# Editing an antibody Fv against a Nocardia ANTAR domain-containing protein

The target is an ANTAR domain-containing protein from Nocardia, possibly a single domain of it.

Target sequence: MTIYANSRSMTSSVTVEWAWRAARSEPAWRLSWLPHHLTREQARAGMELAELLGRTDSVADNQEQARADALAGALGLTVQAALSVLHQRMYDRHPRD

Starting Fv, numbered sequentially along each chain: VH: EVQLVESGGGLVQPGGSLRLSCAASGFTFSSYYMSWVRQAPGKGLEWVSVIAKLNVTFYADSVKGRFTISRHNSKNTLYLQMNSLRAEDTAVYYCARDNGGFDVWGQGTTVTVSS VL: DIVMTQSPSFLSASVGDRVTITCRASQGINSKKLAWYQQKPGKAPKLLIYAADRLESGVPSRFSGSGSGTEFTLTISSLQPEDFATYYCQQFQNLDSTTFGQGTKLEIK

A model of the two together, with the target as the first chain:
């Protein structure tokens, strides 16, 4: 389990991105890397996508491609557009060990 | 030893095509973004293209629509397909491993586009 | 695109000198997305500094980097004969528009 969520927020053990409840009525959620309000399910998808695209141990994987496409689609994005935004916010140097 | 070796450069007429290859060894090729960077004679470095996470690709505006980056992970090979070549594409072409900066470079392969 | 402008474009210095090369970005960048390279004639570039201020393995400690936002510097504390080369900064903030500075040629005085 890498995403920790409650009724007010979502955080991750593997990405710096986070989500929070910013309004009382849907779409009520915000995500640290997108500018508009989202449903809770969209905020969750954005958290999962940020984890997937931030991993350093996999560049190409056909199974992860389909999942990435679905998560980005839930946000109204392509994977390319999502990666463009997330890359600016992360640094991905491979560990030496 | 970590190594990148480019090949496929040569002399070609404007409008022609070439395919560059980059053979990688000594590291887990599939784990890294890979880029092409070029340098025209007597000029500075110009980034050309990257193949990133999940084979997502990006291109410099000067080559978009004409060049295609690809990779074959089981062969440890990066490719650059260059179509509709122009005189201004004349350069040494380097492949580079992206590790938060280009920490490994090949020796380069020369592409000359002239009529 | 983020334009990277190096200064000076040309620098003449003596062995033992302290040398500073500046790279200015047209808009603020995450310092983790800034690198410095050395290139000698006829050779591929070599990574010196990553994340603006981190020394790449095998690079002599006389090289250092600093800066944030729009202004970054590469410093050579005591110039050696093997340091005469062209130096480039690079930003890779955006995957679709990675750019290098125009280069700084460092020559022996």
């Amino acid at each position: 389990m890498t995403i920790y969520a409650n009724s007010r927020s979502m955080t991750s053990s593997v990405t710096v991105e986070w989500a929070w409840r910013a309004a009382r009525s849907e779409p009520a959620w915000r995500l640290s890397w997108l500018p508009h309000h989202l449903t809770r399910e969209q905020a969750r998808a954005g958290m999962e996508l940020a984890e997937l695209l931030g991993r350093t141990d996999s560049v190409a994987d056909n199974q992860e491609q389909a999942r990435a496409d679905a998560l980005a689609g839930a946000l109204g994005l392509t994977v390319q557009a999502a990666l463009s935004v997330l890359h600016q916010r992360m640094y991905d140097r491979h560990p030496r060990d | 030893e970590v190594q990148l070796v480019e090949s496929g450069g040569g002399l070609v007429q404007p409008g022609g095509s070439l395919r560059l290859s980059c053979a990688a060894s000594g590291f887990t090729f599939s784990s890294y973004y890979m880029s092409w960077v070029r340098q025209a004679p007597g000029k500075g470095l110009e980034w050309v293209s990257v193949i990133a996470k999940l084979n997502v690709t990006f291109y410099a505006d000067s080559v978009k629509g004409r060049f295609t980056i690809s990779r074959h992970n089981s062969k440890n090979t990066l490719y650059l397909q260059m179509n509709s070549l122009r005189a201004e594409d004349t350069a040494v072409y380097y492949c580079a491993r992206d590790n938060g900066g280009f920490d490994v470079w090949g020796q380069g392969t020369t592409v000359t586009v002239s009529s | 695109d983020i334009v990277m402008t190096q200064s000076p474009s040309f620098l003449s210095a003596s062995v033992g000198d302290r040398v500073t090369i500046t790279c200015r970005a047209s808009q603020g960048i995450n310092s983790k997305k800034l690198a410095w390279y050395q290139q000698k004639p006829g050779k591929a570039p070599k990574l010196l500094i990553y994340a603006a201020d981190r020394l790449e393995s095998g690079v002599p400690s006389r090289f250092s980097g600093s800066g944030s936002g729009t202004e970054f510097t590469l410093t050579i504390s005591s110039l050696q004969p093997e340091d005469f080369a062209t130096y480039y900064c690079q930003q890779f903030q955006n995957l679709d528009s990675t750019t290098f500075g125009q280069g700084t040629k460092l020559e022996i005085k």

All structures and binding changes here are computed predictions, not observations.

## Heavy-chain loops and light-chain CDR-L3

Trial 1 edits K to Y at heavy-chain position 53 and Q to S at light-chain position 93. The lysine lies against target L53, S58 and L83 and hydrogen-bonds to the target backbone at R55 and S58; the glutamine grazes target H87 and Q88. If we introduce both, we expect far looser binding. No reliable pose emerges, so contacts cannot explain the loss.

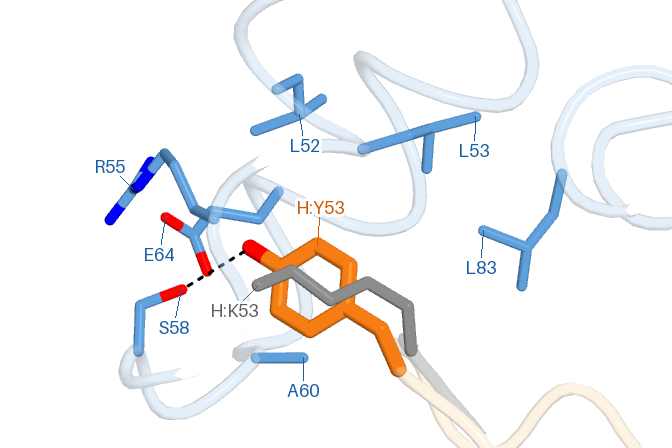
Heavy-chain K to Y at position 53 near target L53, R55 and L83, with the old side chain gray, the new one orange and target residues blue. The close-ups each come from a single predicted structure, whose polar contacts are dashed; the text counts only contacts that most of the models share.

Trial 2 edits G to L at heavy-chain position 100 and L to W at light-chain position 95. The glycine skims target D92 and R93, and the original leucine rests on target L83 and H87. Taken together, the edits appear to strongly disfavor predicted binding. The complex is uncertain, though either larger side chain might crowd the interface.

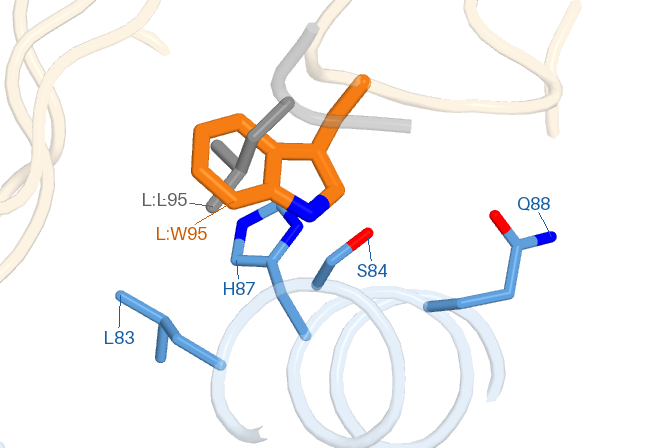
Light-chain L to W at position 95, beside target L83 and H87.

Trial 3 edits S to R at heavy-chain position 31 and L to I at light-chain position 95. The serine's backbone hydrogen-bonds to target H94, while the leucine contacts target L83 and H87. Predicted binding after these edits is stronger, and this becomes the running best. The arginine leans on target H94 and forms a salt bridge with target D97, while isoleucine keeps leucine's partners. The charge pair plausibly helps, though neither edit is isolated.

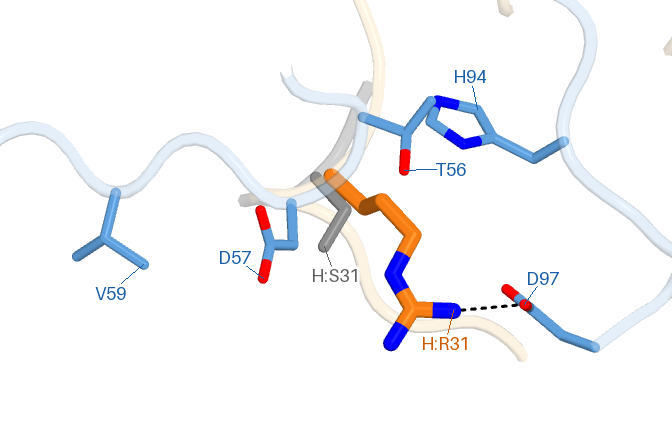
Heavy-chain S to R at position 31, with target H94 and D97.

Trial 4 edits L to N at heavy-chain position 54, where the CDR-H2 leucine sits against target E64. The predicted binding outcome, compared with the running best, is a large loss. There is no dependable pose, but asparagine is similar in size and polar, suggesting that this position needs hydrophobic surface.

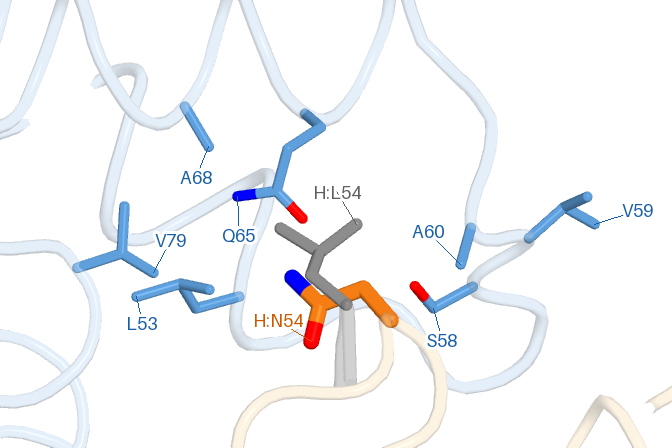
Heavy-chain L to N at position 54, overlaid on the earlier pose near target V59, Q65 and V79.

Trial 5 edits the light chain, N to G at position 94 and I to F at position 95. The asparagine hydrogen-bonds to target Q88, and the isoleucine meets target L83 and H87. If tested, the pair is predicted to come out far behind the running best. Its placement is unresolved; glycine may loosen the loop, or the ring may fit poorly against the target helix.

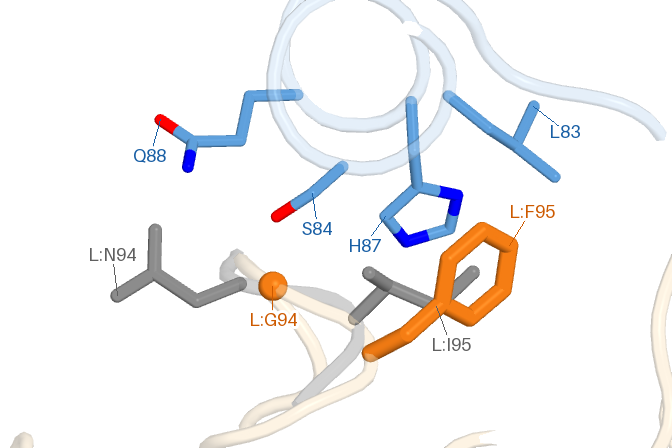
Light-chain N to G at position 94 and I to F at 95, with target L83, H87 and Q88.

## CDR-H2 and the surrounding loops

Trial 6 edits the heavy chain, A to I at position 52 and K to P at position 53. The alanine just reaches target L83; the lysine contacts target L53 and hydrogen-bonds to the backbone of target R55. If we introduce these, we expect looser binding. Isoleucine settles against target L83, but proline only brushes target A60, and heavy-chain V56 loses target L83. The lost lysine contacts or proline's backbone constraint may outweigh the new packing.

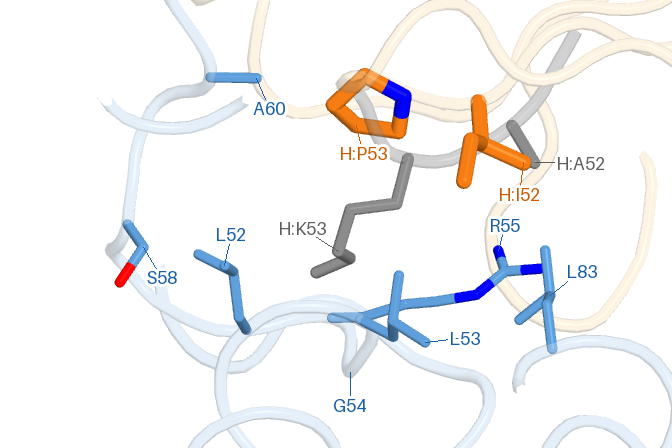
Heavy-chain A to I at position 52 and K to P at 53, with target L53, R55 and L83.

Trial 7 edits heavy-chain F to L at position 27, T to L at 28 and L to D at 54, plus light-chain F to L at 92. The first two old residues touch target D97, the third target E64, and the last target H87 and Y91. As a group, the edits appear to strongly disfavor predicted binding. No trustworthy pose results. Repulsion between aspartate and target E64 is one possible cause among several.

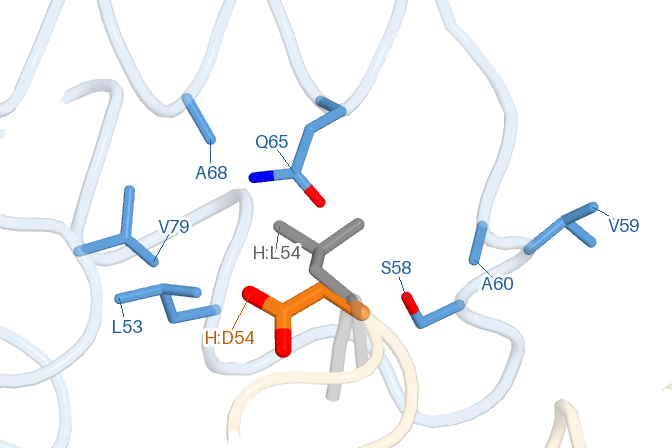
Heavy-chain L to D at position 54, overlaid on the earlier pose near target V59 and Q65.

Trial 8 edits heavy-chain Y to W at position 32, L to V at 54 and G to T at 100, plus light-chain S to D at 57. The old residues respectively meet target H94, E64, the D92 backbone and, faintly, R96. Predicted binding after these edits is weaker. Tryptophan keeps target H94 and valine contacts target E64 and Q65. Threonine gives up glycine's backbone hydrogen bond for only glancing contacts, which may contribute.

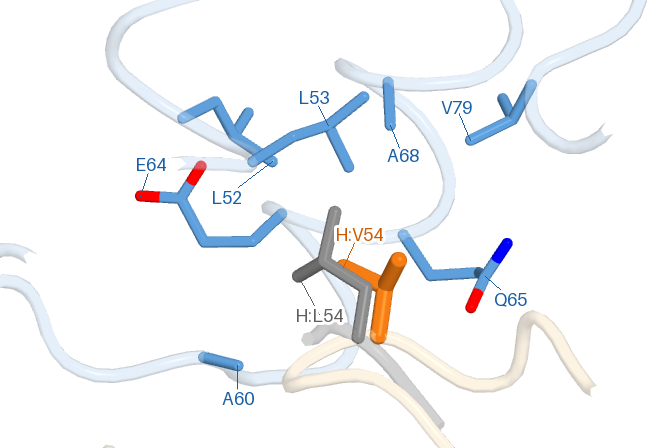
Heavy-chain L to V at position 54, with target E64 and Q65.

## Along the target's loop and tail

Trial 9 edits heavy-chain G to F at position 100, plus light-chain Y to H at 50, S to Q at 57 and F to W at 92. Beforehand, glycine bonds to the target D92 backbone, tyrosine rests on target R93, serine grazes target R96, and phenylalanine meets target H87 and Y91. The predicted binding outcome against the running best is a large loss. The new phenylalanine and histidine both reach target R96, and the phenylalanine also covers target H94. Heavy-chain R31 and Y32 lose their packing there, suggesting an unfavorable rearrangement of the tail.

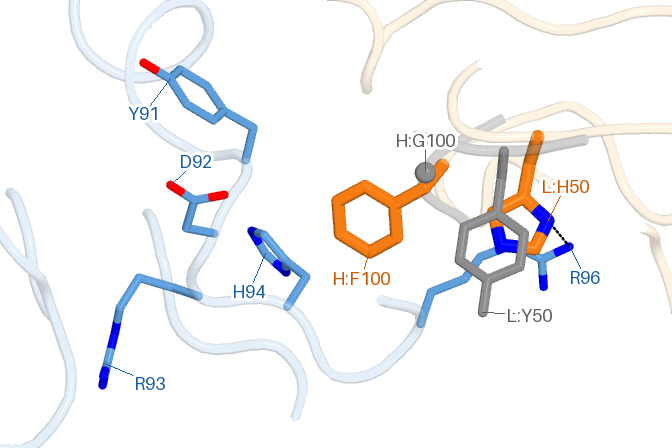
Heavy-chain G to F at position 100 and light-chain Y to H at 50, with target R93, H94 and R96.

Trial 10 edits R to T at heavy-chain position 31 and Q to A at light-chain position 93. The arginine contacts target H94 and pairs with target D97; the glutamine skims target H87 and Q88. If tested, this design is predicted to come out about level with the running best, which stays. Threonine finds target V59, alanine meets target Q88, and light-chain K33 gains a salt bridge to target D92. These may offset the arginine's lost contacts.

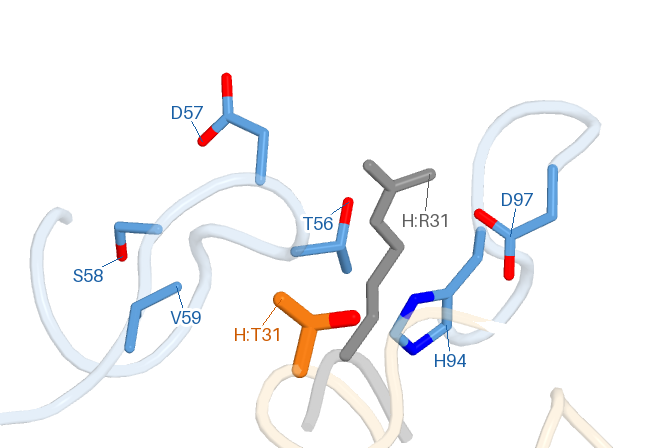
Heavy-chain R to T at position 31, with target V59, H94 and D97.

Trial 11 edits heavy-chain S to L at position 30, K to I at 53 and G to F at 100, plus light-chain N to R at 94. Serine brushes target S58, lysine engages target L53 and R55, and glycine and asparagine hydrogen-bond to target D92 and Q88 respectively. If we introduce all four, we expect tighter binding, and they carry forward.

Leucine now lies on target S58 and shares a backbone hydrogen bond with target V59. Isoleucine nestles among hydrophobic target L53, V59 and L83, phenylalanine spans target M90 through R93, and arginine makes little contact. Broader nonpolar packing likely helps, but no single edit can take credit, and the same phenylalanine is part of trial 9's loss.

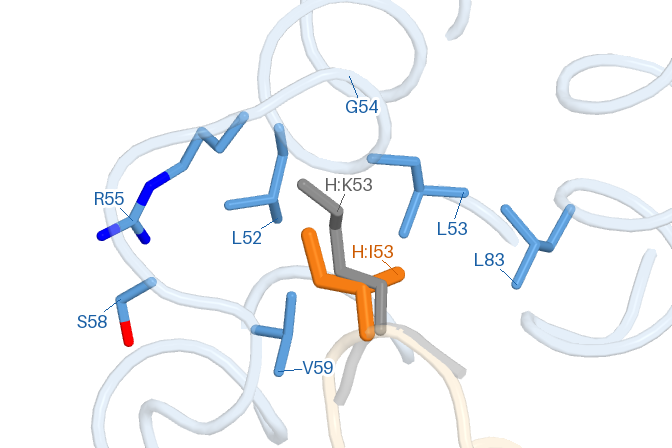
Heavy-chain K to I at position 53, with target L53, V59 and L83.

Trial 12 edits L to K at heavy-chain position 54. The leucine now contacts target L52 and E64, and its backbone bonds to that of target V59. Taken on its own, the edit appears to strongly disfavor predicted binding. The pose shifts, lysine only grazes target T56 and S58, and heavy-chain L30 and Y33 lose their holds on target V59. Despite the nearby target glutamate, hydrophobic fit seems to matter more than opposite charge.

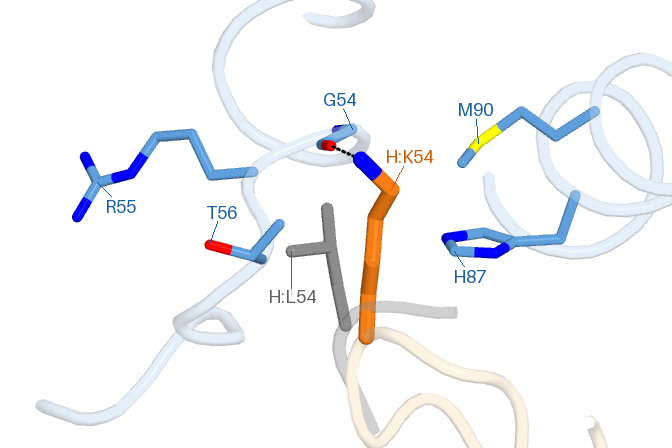
Heavy-chain L to K at position 54, with the old binder overlaid on the new pose near target R55 and T56.

Trial 13 edits L to M at heavy-chain position 30 and I to F at light-chain position 95. The leucine engages target S58 and V59, and the isoleucine target S84 and H87. Predicted binding after these edits is much weaker. Methionine touches target V59 without the backbone hydrogen bond, and phenylalanine meets target L83 and H87. The missing bond may matter, although every trial with an aromatic at light-chain 95 also fares badly.

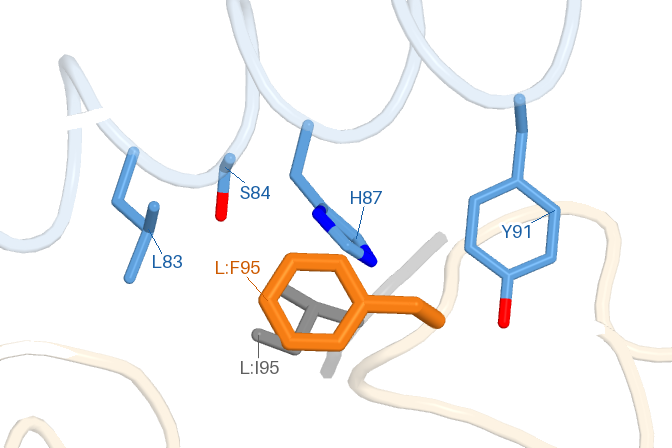
Light-chain I to F at position 95, with target L83, S84 and H87.

Trial 14 edits R to I at heavy-chain position 31, where arginine makes a backbone hydrogen bond to target H94 and a salt bridge to target D97. Against the running best, the predicted binding outcome is a large loss. No pose is convincing. Since serine and threonine are workable in earlier designs, the need may be for polarity more than charge.

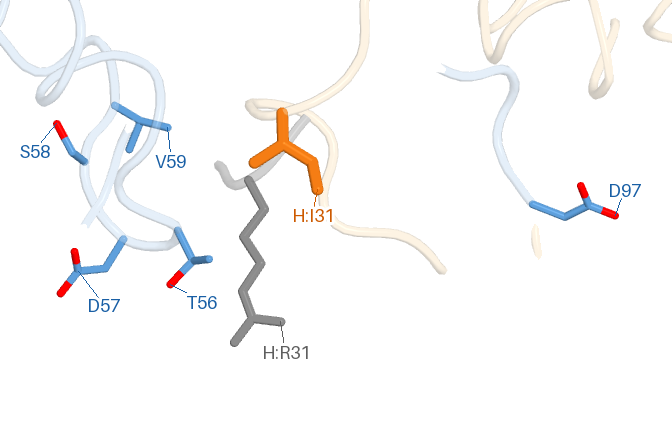
Heavy-chain R to I at position 31, with target D57 and D97.

## The target helix and the arginines of the tail

Trial 15 edits the light chain, Y to G at framework position 50 and I to L at position 95. The tyrosine rests on target R93, and the isoleucine on target S84 and H87. If tested, the pair is expected to finish roughly level with the running best, and it is not kept. Glycine makes no lasting contact, while leucine meets target L83 and H87. The ring seems dispensable here, and the two aliphatic residues look interchangeable.

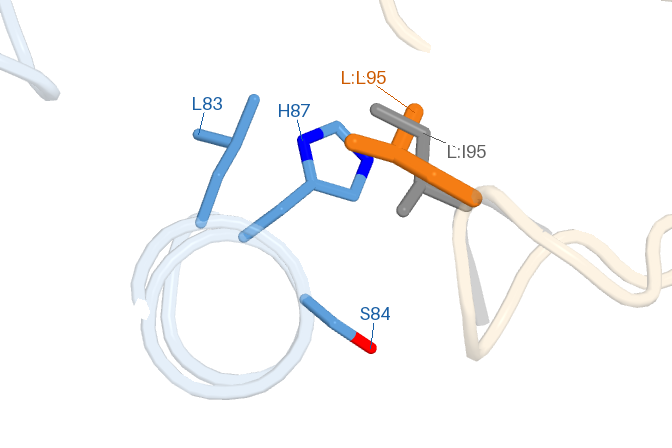
Light-chain I to L at position 95, with target L83, S84 and H87.

Trial 16 edits F to S at heavy-chain position 58, whose ring lies across target Q80 and S84. If we introduce serine, we expect far looser binding. The variant cannot be placed reliably; a small polar side chain probably cannot replace the ring's broad contact with the helix.

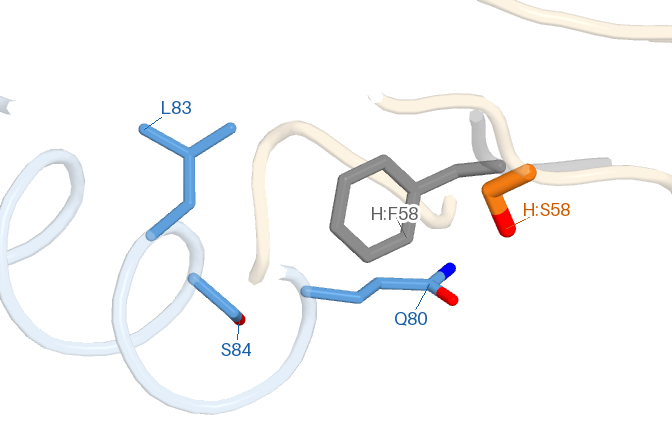
Heavy-chain F to S at position 58, with target Q80 and S84.

Trial 17 edits E to M at light-chain position 56 in CDR-L2, where glutamate forms salt bridges with target R93 and R96. Taken on its own, the edit appears to favor predicted binding, and it joins the running best. Methionine hardly reaches target R96, but heavy-chain Y33 gains packing and a hydrogen bond with target R93. Removing the acid may free that arginine for a better position.

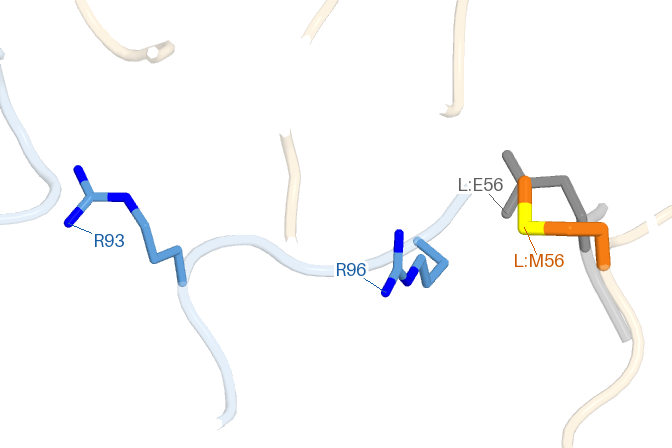
Light-chain E to M at position 56, with target R93 and R96.

Trial 18 edits Y to R at heavy-chain position 33 in CDR-H1. The tyrosine lies against target V59 and R93 and hydrogen-bonds to the latter. Predicted binding after this edit is much weaker. Arginine merely brushes target H87, and heavy-chain L30 and I53 lose target V59. The ring likely helps hold loop and tail in place, whereas a positive charge may repel target R93.

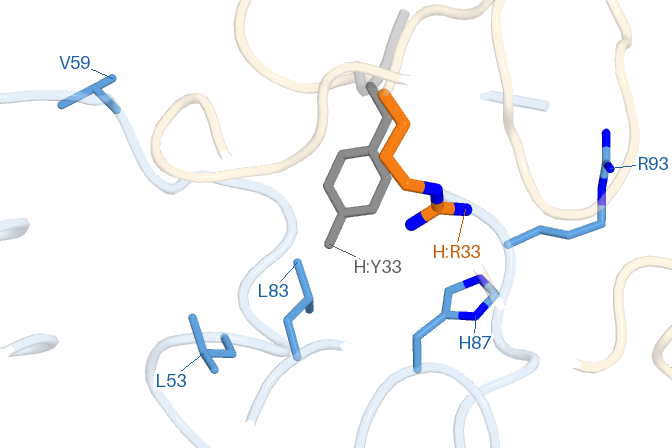
Heavy-chain Y to R at position 33, with target V59, H87 and R93.

## The whole interface

The overall best is the design from trial 17, predicted to bind far better than the start. It carries heavy-chain L30, R31, I53 and F100, and light-chain M56, R94 and I95.

Final sequence: VH: EVQLVESGGGLVQPGGSLRLSCAASGFTFLRYYMSWVRQAPGKGLEWVSVIAILNVTFYADSVKGRFTISRHNSKNTLYLQMNSLRAEDTAVYYCARDNFGFDVWGQGTTVTVSS VL: DIVMTQSPSFLSASVGDRVTITCRASQGINSKKLAWYQQKPGKAPKLLIYAADRLMSGVPSRFSGSGSGTEFTLTISSLQPEDFATYYCQQFQRIDSTTFGQGTKLEIK

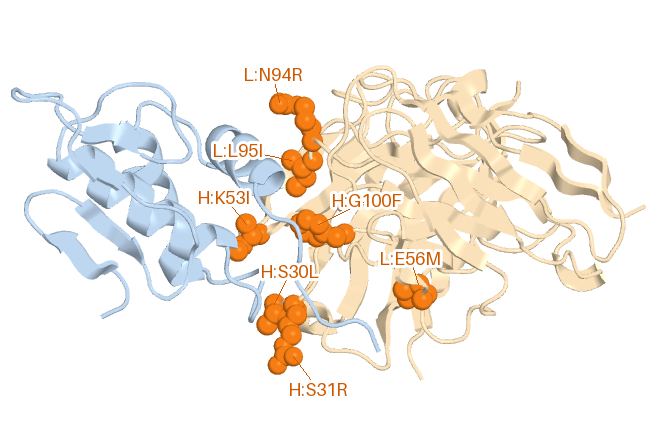
The final complex, with the target pale blue, the binder pale orange and side chains that differ from the start as orange spheres.

Around target L52, L53 and V59, the predictions favor aliphatic side chains at heavy-chain 30, 53 and 54, with the clearest evidence for leucine at 54. Along the target helix from Q80 to H87, they favor an aromatic ring at heavy-chain 58 and isoleucine or leucine at light-chain 95. At the target's tail, they favor tyrosine at heavy-chain 33, a polar residue such as arginine at heavy-chain 31, and methionine over glutamate at light-chain 56. Heavy-chain F100 covers much of that tail, though its value may depend on the accompanying edits.

The predictions disfavor polar or charged residues at heavy-chain 54, isoleucine at heavy-chain 31, arginine at heavy-chain 33 and serine at heavy-chain 58. Aromatics at light-chain 95 and tyrosine or proline at heavy-chain 53 also look unfavorable, though they appear only alongside other edits.